Residue changes in a minibinder against an SCP2 domain-containing protein

The target is an SCP2 domain-containing protein from Candidatus Yanofskybacteria.

Target sequence: MILVIKIQRQSVTLRLKDGPKSVGETTLTINRGFDTVLITALDKLLRRNKLKKLFLNRVHILGKMKPEAVLGRVLTVFAEALNL

Starting binder sequence: SEEEIIKEIEEIIKKIEKEIKELLKKLSELEKEGFEEKEELRELIRNAAKVLKWLIKIIKERIKEIKDPKAAKILKRAVENLENEVVAIIKAVQ

Structure prediction before any mutation:
């Protein structure tokens, strides 16, 4: 089971994949309160698919943000911490 | 193995520290030029810092599971220092 995090200009998409199959997806707007929305959406996505938190095989970051990629790098490190 | 987990936590701490330094640079740029014309940068800094705060919380919970008390103490102190810096950044951009 893989969590895919796709970063776009004003949004982040969370997608759960089981092999080639997408089993869950949600898209979040990058605005005020994004941190809380991200954590809540991730928890809901995992619960809906009956997965334990912090027991994902791999988290993948897709897309790129130009020089303002600090949020993308922070999300990458966040994904690494979820795999601890 | 616990040694591998400790190494992974140390690497994540280094990455958090690097991102905090980058946010501090952007915060310095924001303060020089005034806050009114840079709302997008302000919101970027705020969002990144708040996600870092959640990341630190996750690591703190993982550190509680480390059995080696010497390693746990060192990691806890390092994480608490990072948390203080992140909180200061959040306050500066509010």
């Amino acid at each position: 089971m893989i969590l895919v995090i796709k970063i776009q200009r004003q949004s982040v998409t969370l997608r759960l994949k089981d092999g080639p199959k997408s089993v869950g997806e949600t898209t979040l707007t990058i605005n005020r309160g994004f941190d809380t929305v991200l954590i809540t959406a991730l928890d809901k996505l995992l619960r809906r698919n009956k997965l334990k938190k912090l027991f994902l095989n791999r988290v993948h970051i897709l897309g790129k943000m130009k020089p303002e990629a600090v949020l993308g790098r922070v999300l990458t490190v966040f994904a690494e911490a979820l795999n601890l | 193995s616990e040694e591998e987990i400790i190494k992974e936590i140390e690497e994540i701490i280094k990455k958090i520290e690097k991102e905090i330094k980058e946010l501090l640079k952007k915060l310095s740029e924001l303060e020089k030029e005034g806050f009114e014309e840079k709302e997008e940068l302000r919101e970027l800094i705020r969002n990144a810092a708040k996600v870092l705060k959640w990341l630190i919380k996750i690591i703190k919970e993982r550190i509680k599971e480390i059995k080696d008390p010497k390693a746990a103490k060192i990691l806890k102190r390092a994480v608490e220092n990072l948390e203080n810096e992140v909180v200061a950044i959040i306050k500066a951009v509010q």

Every structure and every effect described here is computed, not measured: each effect is read from how a structure prediction model scores the interface.

1. Evaluate E43→S: better binder, worse binder, or equivalent? E43 sits on the binder's second helix. In the starting design, which is the first running best, it rests against the target's N31, and its side chain hydrogen-bonds to the backbone of the target's R32. Serine is also polar, but it is shorter and carries no charge.
Prediction: Worse binder, by a plain margin. The model does not settle on a reliable placement for this variant, so there are no new contacts to read. A likely reason is that serine is too short to replace what glutamate does beside the target's N31 and R32. The starting design remains the running best.

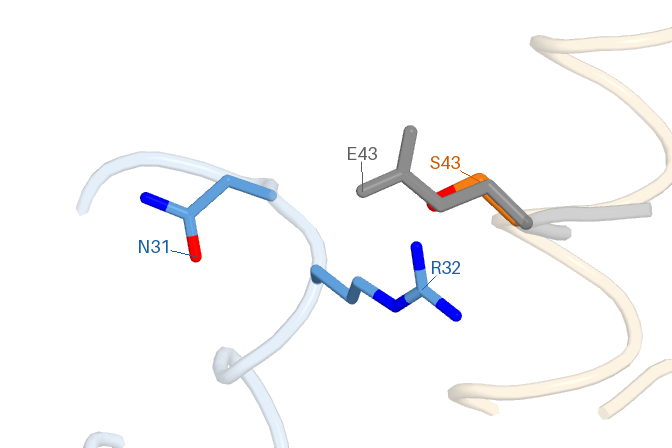
Close-up of the change E43→S on the binder, with the target's N31 and R32 drawn; the old side chain is gray, the new one orange and the target's residues blue. Each close-up shows one of several predicted models, with close polar atoms joined by dashes; the description keeps to bonds found in a majority of the models.

2. Good or bad for predicted binding: V51→I? V51 is on the binder's second helix, where it touches the target's D35, V74 and F78. The change adds a single carbon to a greasy side chain and keeps its character.
Prediction: Neither good nor bad. I51 keeps all three contacts and adds the target's L38. Elsewhere, the binder's I9 now meets the target's L84 and I58 meets L82, while E43 loses its hydrogen bond to the backbone of R32, L44 its contact with E68, and W54 its packing against D35. The gains and losses probably offset each other. V51 stays in the running best.

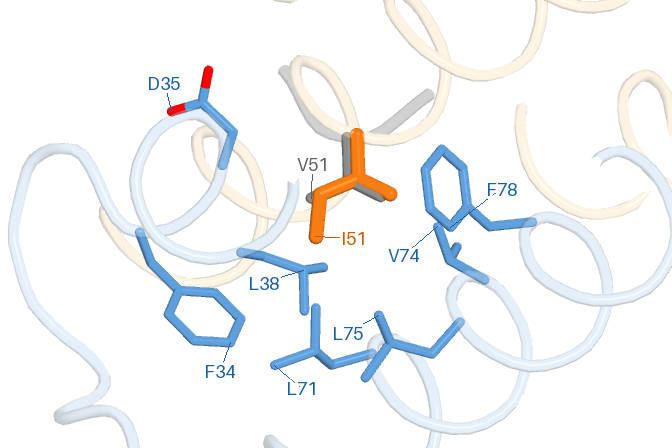
Close-up of the change V51→I on the binder, with the target's F34, D35, L38, L71, V74, L75 and F78 drawn.

3. Does K50→R strengthen the predicted binding of the binder to the target? K50, on the binder's second helix, lies against the target's D35, a residue of opposite charge. Arginine keeps the positive charge on a larger side chain.
Prediction: No, binding gets weaker, by a plain margin. R50 still lies against D35, and the binder's K15 even gains a packing contact with the target's E80. These contacts do not explain the loss. Since the charge is unchanged, the added bulk is one possible cause. K50 stays for now, and the running best is still the starting design.

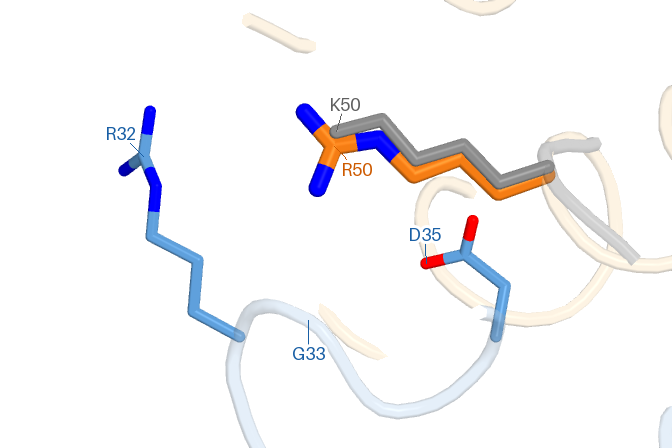
Close-up of the change K50→R on the binder, with the target's R32, G33 and D35 drawn.

4. Evaluate K15→L: better binder, worse binder, or equivalent? K15 is on the binder's first helix. It packs against the target's V77 and forms a salt bridge with the target's E80. Leucine could suit the valine, but it has no charge to offer the glutamate.
Prediction: Worse binder, by a large margin. The model gives no dependable position for the variant, so its contacts cannot be compared. The result fits the loss of the charge pair with E80, which leucine cannot form. K15 is kept, and the running best does not change.

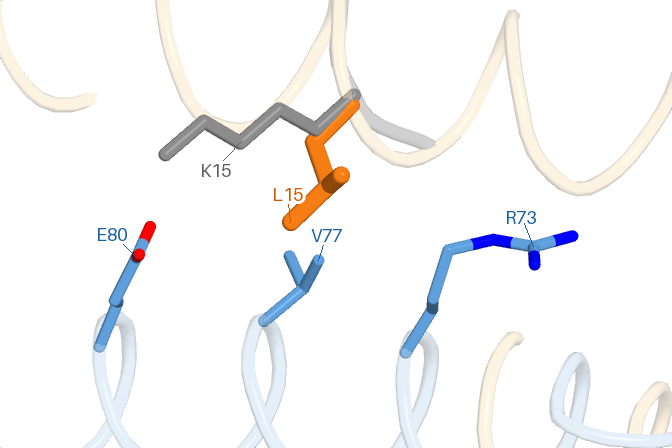
Close-up of the change K15→L, the variant laid onto the earlier design's pose, with the target's R73, V77 and E80 drawn.

5. Good or bad for predicted binding: K50→G? This is again the lysine on the binder's second helix that lies against the target's D35. Glycine removes the whole side chain, charge included, and it is also a residue that tends to loosen helices.
Prediction: Good, by a large margin. G50 keeps only a slight contact with D35, and the binder's W54 loses its hydrogen bond to that same residue. In exchange, the binder's I9 reaches the target's L84, K15 packs against E80, and N47 hydrogen-bonds to the backbone of F34. Together with the arginine result, this suggests that a large side chain at position 50 costs more than its charge repays. K50→G is carried forward into a new running best.

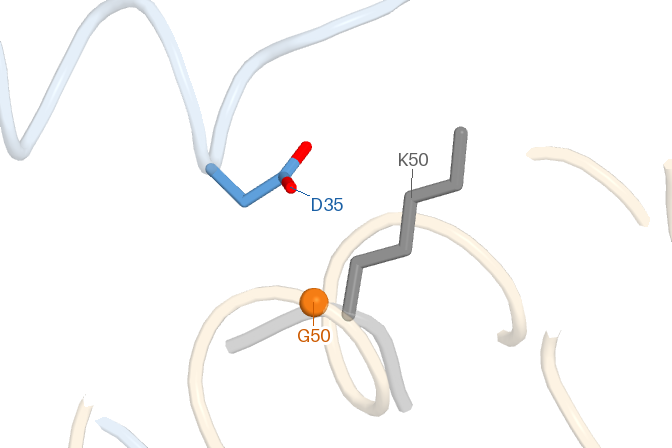
Close-up of the change K50→G on the binder, with the target's D35 drawn.

6. Does E19→L strengthen the predicted binding of the binder to the target? E19, on the binder's first helix, packs against the target's R73 and V74 and forms a salt bridge with R73. Leucine is of similar size but uncharged.
Prediction: No, binding gets much weaker. No trustworthy arrangement emerges for the variant, so its new contacts are unknown. The likely reason is that leucine leaves the positive charge of R73 without its partner. E19 is kept, and the running best still differs from the start only by K50→G.

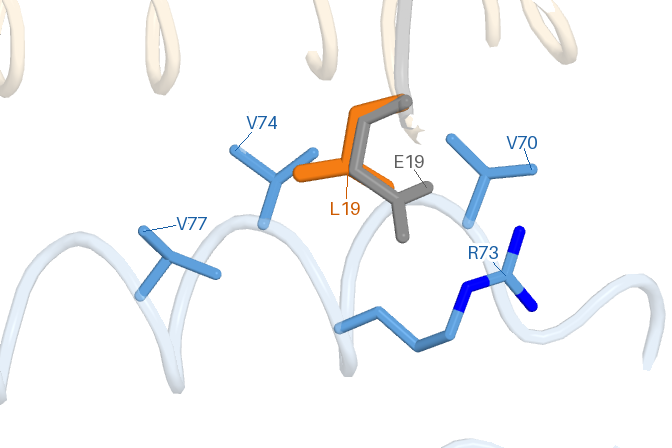
Close-up of the change E19→L, the variant laid onto the earlier design's pose, with the target's V70, R73, V74 and V77 drawn.

7. Evaluate L55→F: better binder, worse binder, or equivalent? L55 is on the binder's second helix and packs against the target's V77, F78 and A81, a greasy patch. Phenylalanine is greasy too, but it is larger and has a rigid ring.
Prediction: Worse binder, by a large margin. The model cannot place this variant with confidence, so the contacts give no direct explanation. Because both side chains are nonpolar, size is the more likely problem: the ring may not fit where leucine does. L55 stays in the running best.

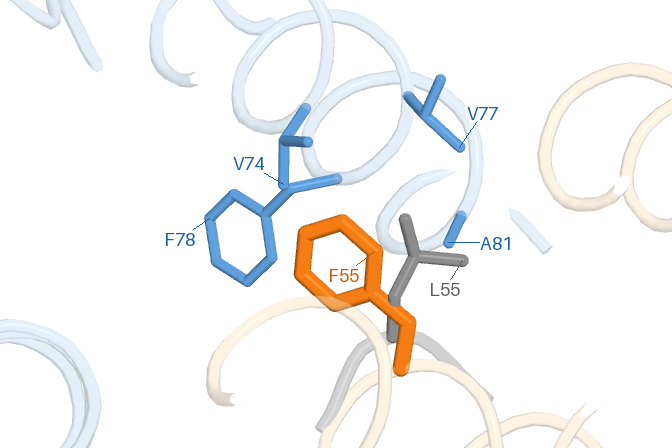
Close-up of the change L55→F on the binder, with the target's V74, V77, F78 and A81 drawn.

8. Good or bad for predicted binding: A48→L? A48, on the binder's second helix, makes only light contact with the target's V70, L71 and V74. Leucine would bring more greasy surface to greasy neighbors, if there is space for it.
Prediction: Bad, by a large margin. The variant has no reliable predicted placement. Polarity is not an obvious problem among these neighbors, so the likelier reason is that leucine is too big for a spot where alanine already touches the target. A48 is kept, and the running best is unchanged.

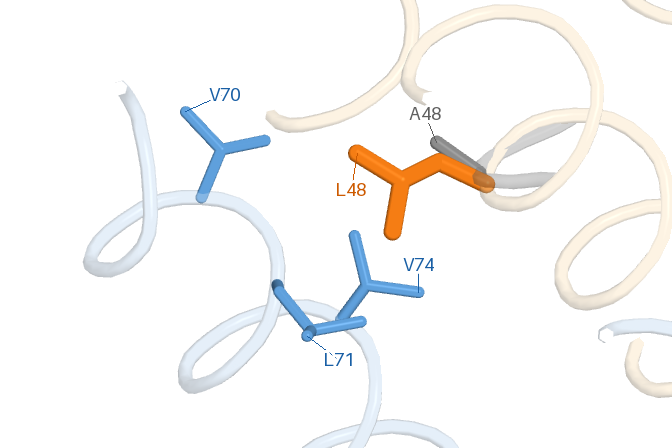
Close-up of the change A48→L on the binder, with the target's V70, L71 and V74 drawn.

9. Does L44→E strengthen the predicted binding of the binder to the target? L44 is on the binder's second helix and has slight contact with the target's E68 and L71. The change swaps a greasy side chain for a negatively charged one, with an acidic target residue close by.
Prediction: Yes, it strengthens binding, by a plain margin. E44 has only slight contact with the target's A69 and V70, while the binder's E19 and A48 both gain packing against V70. The contacts explain this only in part. Leucine had little greasy contact here to lose, which may be why a charged residue is accepted. L44→E is carried forward, joining K50→G in the running best.

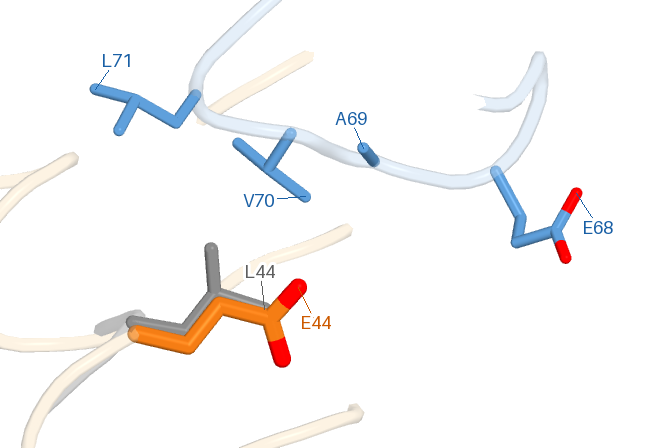
Close-up of the change L44→E on the binder, with the target's E68, A69, V70 and L71 drawn.

10. Evaluate I59→V: better binder, worse binder, or equivalent? I59, on the binder's second helix, has a light touch on the target's A81 and L84. Valine is one carbon smaller and just as nonpolar.
Prediction: Equivalent. V59 has the same light touch on the same two target residues. So small a change in size, at a position with so little contact, would be expected to matter little. I59 stays in the running best.

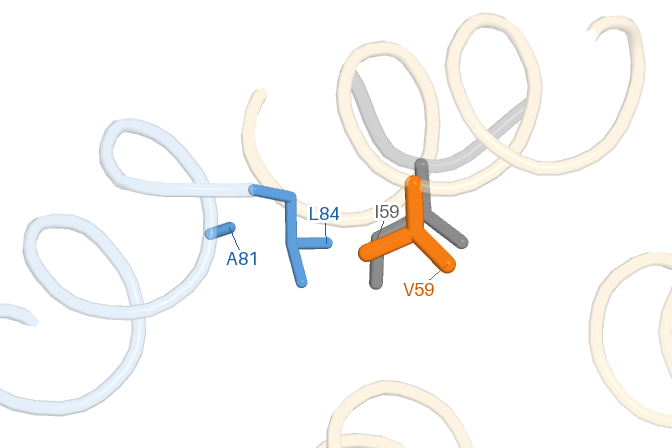
Close-up of the change I59→V on the binder, with the target's A81 and L84 drawn.

11. Good or bad for predicted binding: L52→W? L52 is on the binder's second helix and packs against the target's V74. Tryptophan offers a much larger, mostly nonpolar surface.
Prediction: Bad, by a plain margin. W52 still packs against V74. The binder's I16 gains contact with the target's V77, E44 with V70, and W54 with F78, but E19 loses its packing against V70 and V74, and K26 loses V70. The bulk of tryptophan may disturb the neighboring first helix, where those losses fall. L52 is kept, and the running best is unchanged.

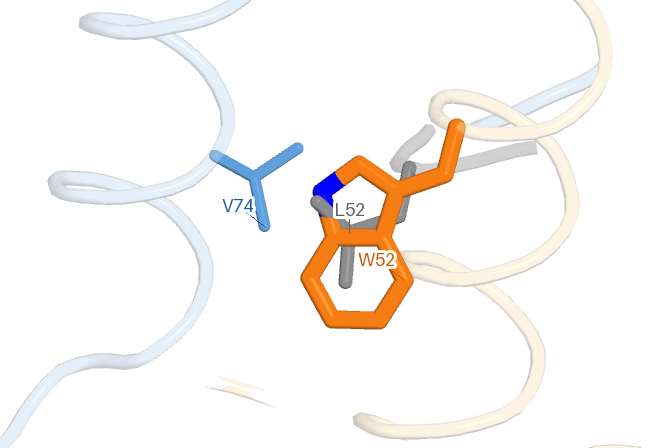
Close-up of the change L52→W on the binder, with the target's V74 drawn.

12. Does W54→Y strengthen the predicted binding of the binder to the target? W54, on the binder's second helix, packs against the target's I39 in the running best. Tyrosine is smaller but still aromatic, and it carries a hydroxyl group.
Prediction: No, binding stays about the same. Y54 keeps the contact with I39 and adds one with the target's F78. An aromatic ring of either kind seems to serve here. W54 stays in the running best.

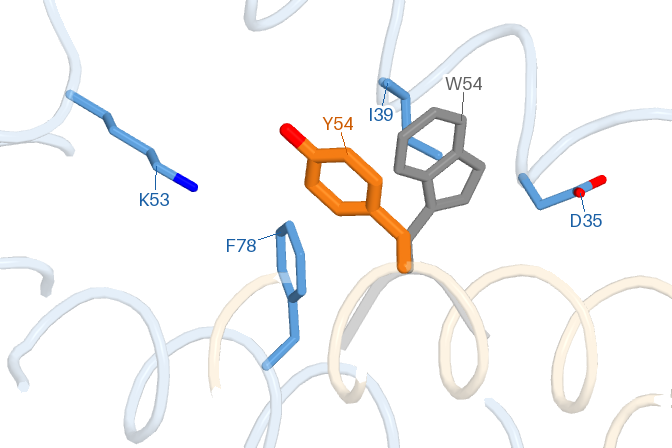
Close-up of the change W54→Y on the binder, with the target's D35, I39, K53 and F78 drawn.

13. Evaluate N47→L: better binder, worse binder, or equivalent? N47 is on the binder's second helix. Its side chain hydrogen-bonds to the backbone of the target's N31 and F34, and it packs against F34 and L71. Leucine is close in size but nonpolar.
Prediction: Worse binder, by a large margin. L47 packs against N31 and L71, and the hydrogen bonds are gone. Nearby, the binder's E39 loses its salt bridge with the target's R32, and E43 loses its packing against N31 and R32. The likely reason is that leucine's side chain cannot hydrogen-bond at all. N47 is kept, and the running best is unchanged.

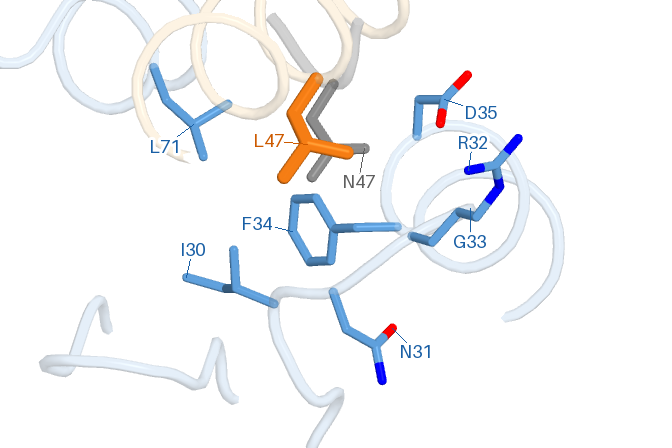
Close-up of the change N47→L on the binder, with the target's I30, N31, R32, G33, F34, D35 and L71 drawn.

14. Good or bad for predicted binding: W54→M? This is the same tryptophan on the binder's second helix, packed against the target's I39. Methionine is nonpolar and flexible, with no ring.
Prediction: Bad, by a plain margin. M54 still packs against I39, but the binder's V51 loses its contact with the target's L38. Since tyrosine holds its own at this position and methionine does not, the missing aromatic ring is a reasonable suspect. W54 stays in the running best.

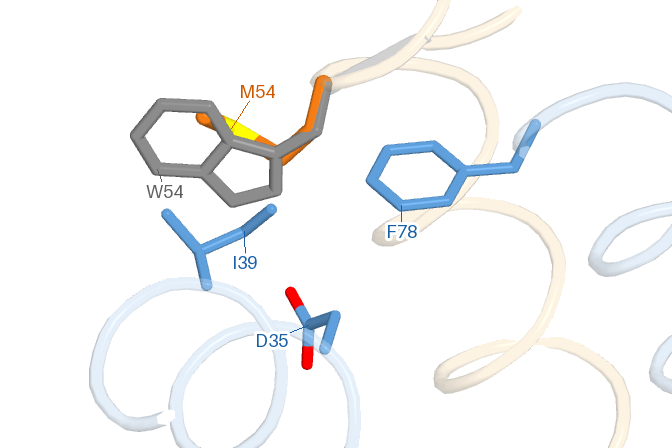
Close-up of the change W54→M on the binder, with the target's D35, I39 and F78 drawn.

15. Does V51→R strengthen the predicted binding of the binder to the target? V51, on the binder's second helix, now touches the target's D35, L38, V74 and F78. Arginine could in principle pair with the acidic D35, but the other three neighbors are greasy.
Prediction: No, binding gets much weaker. The model finds no placement it can stand behind. A long, charged side chain probably suits this mostly nonpolar pocket badly, whereas isoleucine made little difference. V51 is kept, and the running best is unchanged.

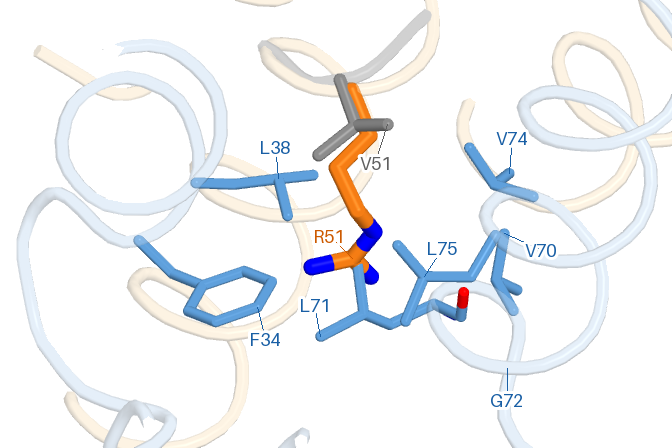
Close-up of the change V51→R, the variant laid onto the earlier design's pose, with the target's F34, L38, V70, L71, G72, V74 and L75 drawn.

16. Evaluate L55→V: better binder, worse binder, or equivalent? L55, on the binder's second helix, packs against the target's V77, F78 and A81. Valine is still nonpolar but smaller.
Prediction: Better binder, by a plain margin. V55 keeps V77 and F78 and gives up its packing against A81. With phenylalanine far worse at this position, the pattern suggests that a compact side chain fits best. L55→V is carried forward.

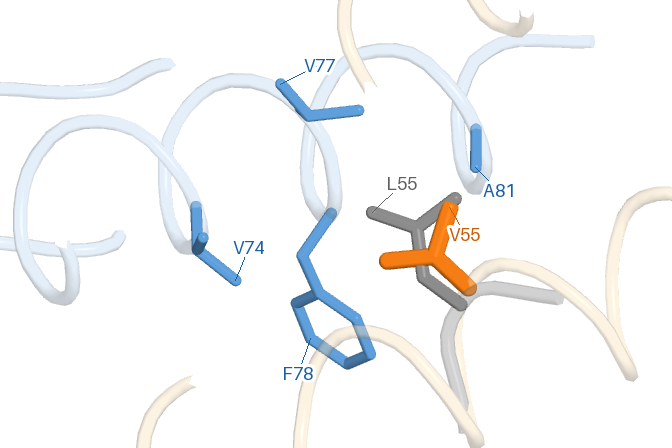
Close-up of the change L55→V on the binder, with the target's V74, V77, F78 and A81 drawn.

The overall best is therefore the starting design with K50→G + L44→E + L55→V, predicted to bind far better than the start.

Final binder sequence: SEEEIIKEIEEIIKKIEKEIKELLKKLSELEKEGFEEKEELREEIRNAAGVLKWVIKIIKERIKEIKDPKAAKILKRAVENLENEVVAIIKAVQ

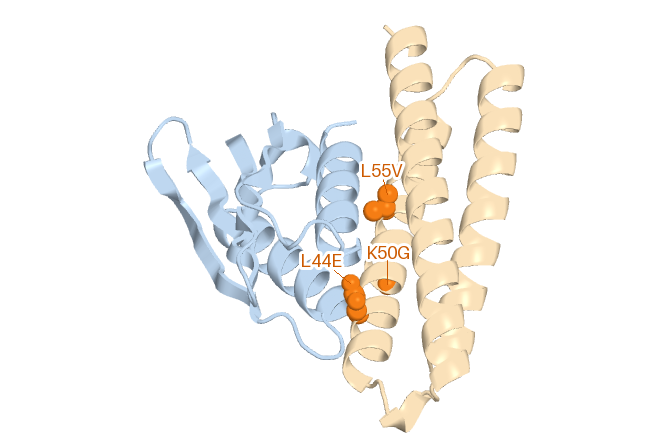
The whole final complex, with the target in pale blue, the binder in pale orange, and the side chains that differ from the start as orange spheres.

What the predictions favor for this target is a greasy core framed by well-matched polar contacts. On the binder's first helix, position 15 favors a positive lysine facing the target's E80, and position 19 a negative glutamate facing R73; leucine is far worse at both. On the second helix, N47 hydrogen-bonds to the backbone of the target's N31, G33 and F34 in the final model, and E43 to that of R32. Neither is well replaced by the one substitute tried, leucine and serine respectively.

In the core, size matters as much as greasiness. Position 51 accepts valine or isoleucine but not arginine. Position 55 favors valine over leucine, and leucine over phenylalanine. Position 52 prefers leucine to tryptophan, position 48 wants to stay as small as alanine, and position 54 does best with an aromatic ring, tryptophan or tyrosine. Position 50 favors glycine over lysine or arginine, despite the acidic D35 nearby. At the edge, position 44 favors glutamate over leucine, for reasons the contacts only partly show, and position 59 takes isoleucine or valine equally.

The binder's I12, L23 and I58 also touch the target's greasy surface, but no change was tried there, so their importance remains open. The predictions advise against removing a charge that has a partner, putting a charge into the greasy core, or adding bulk where the helices already sit close to the target.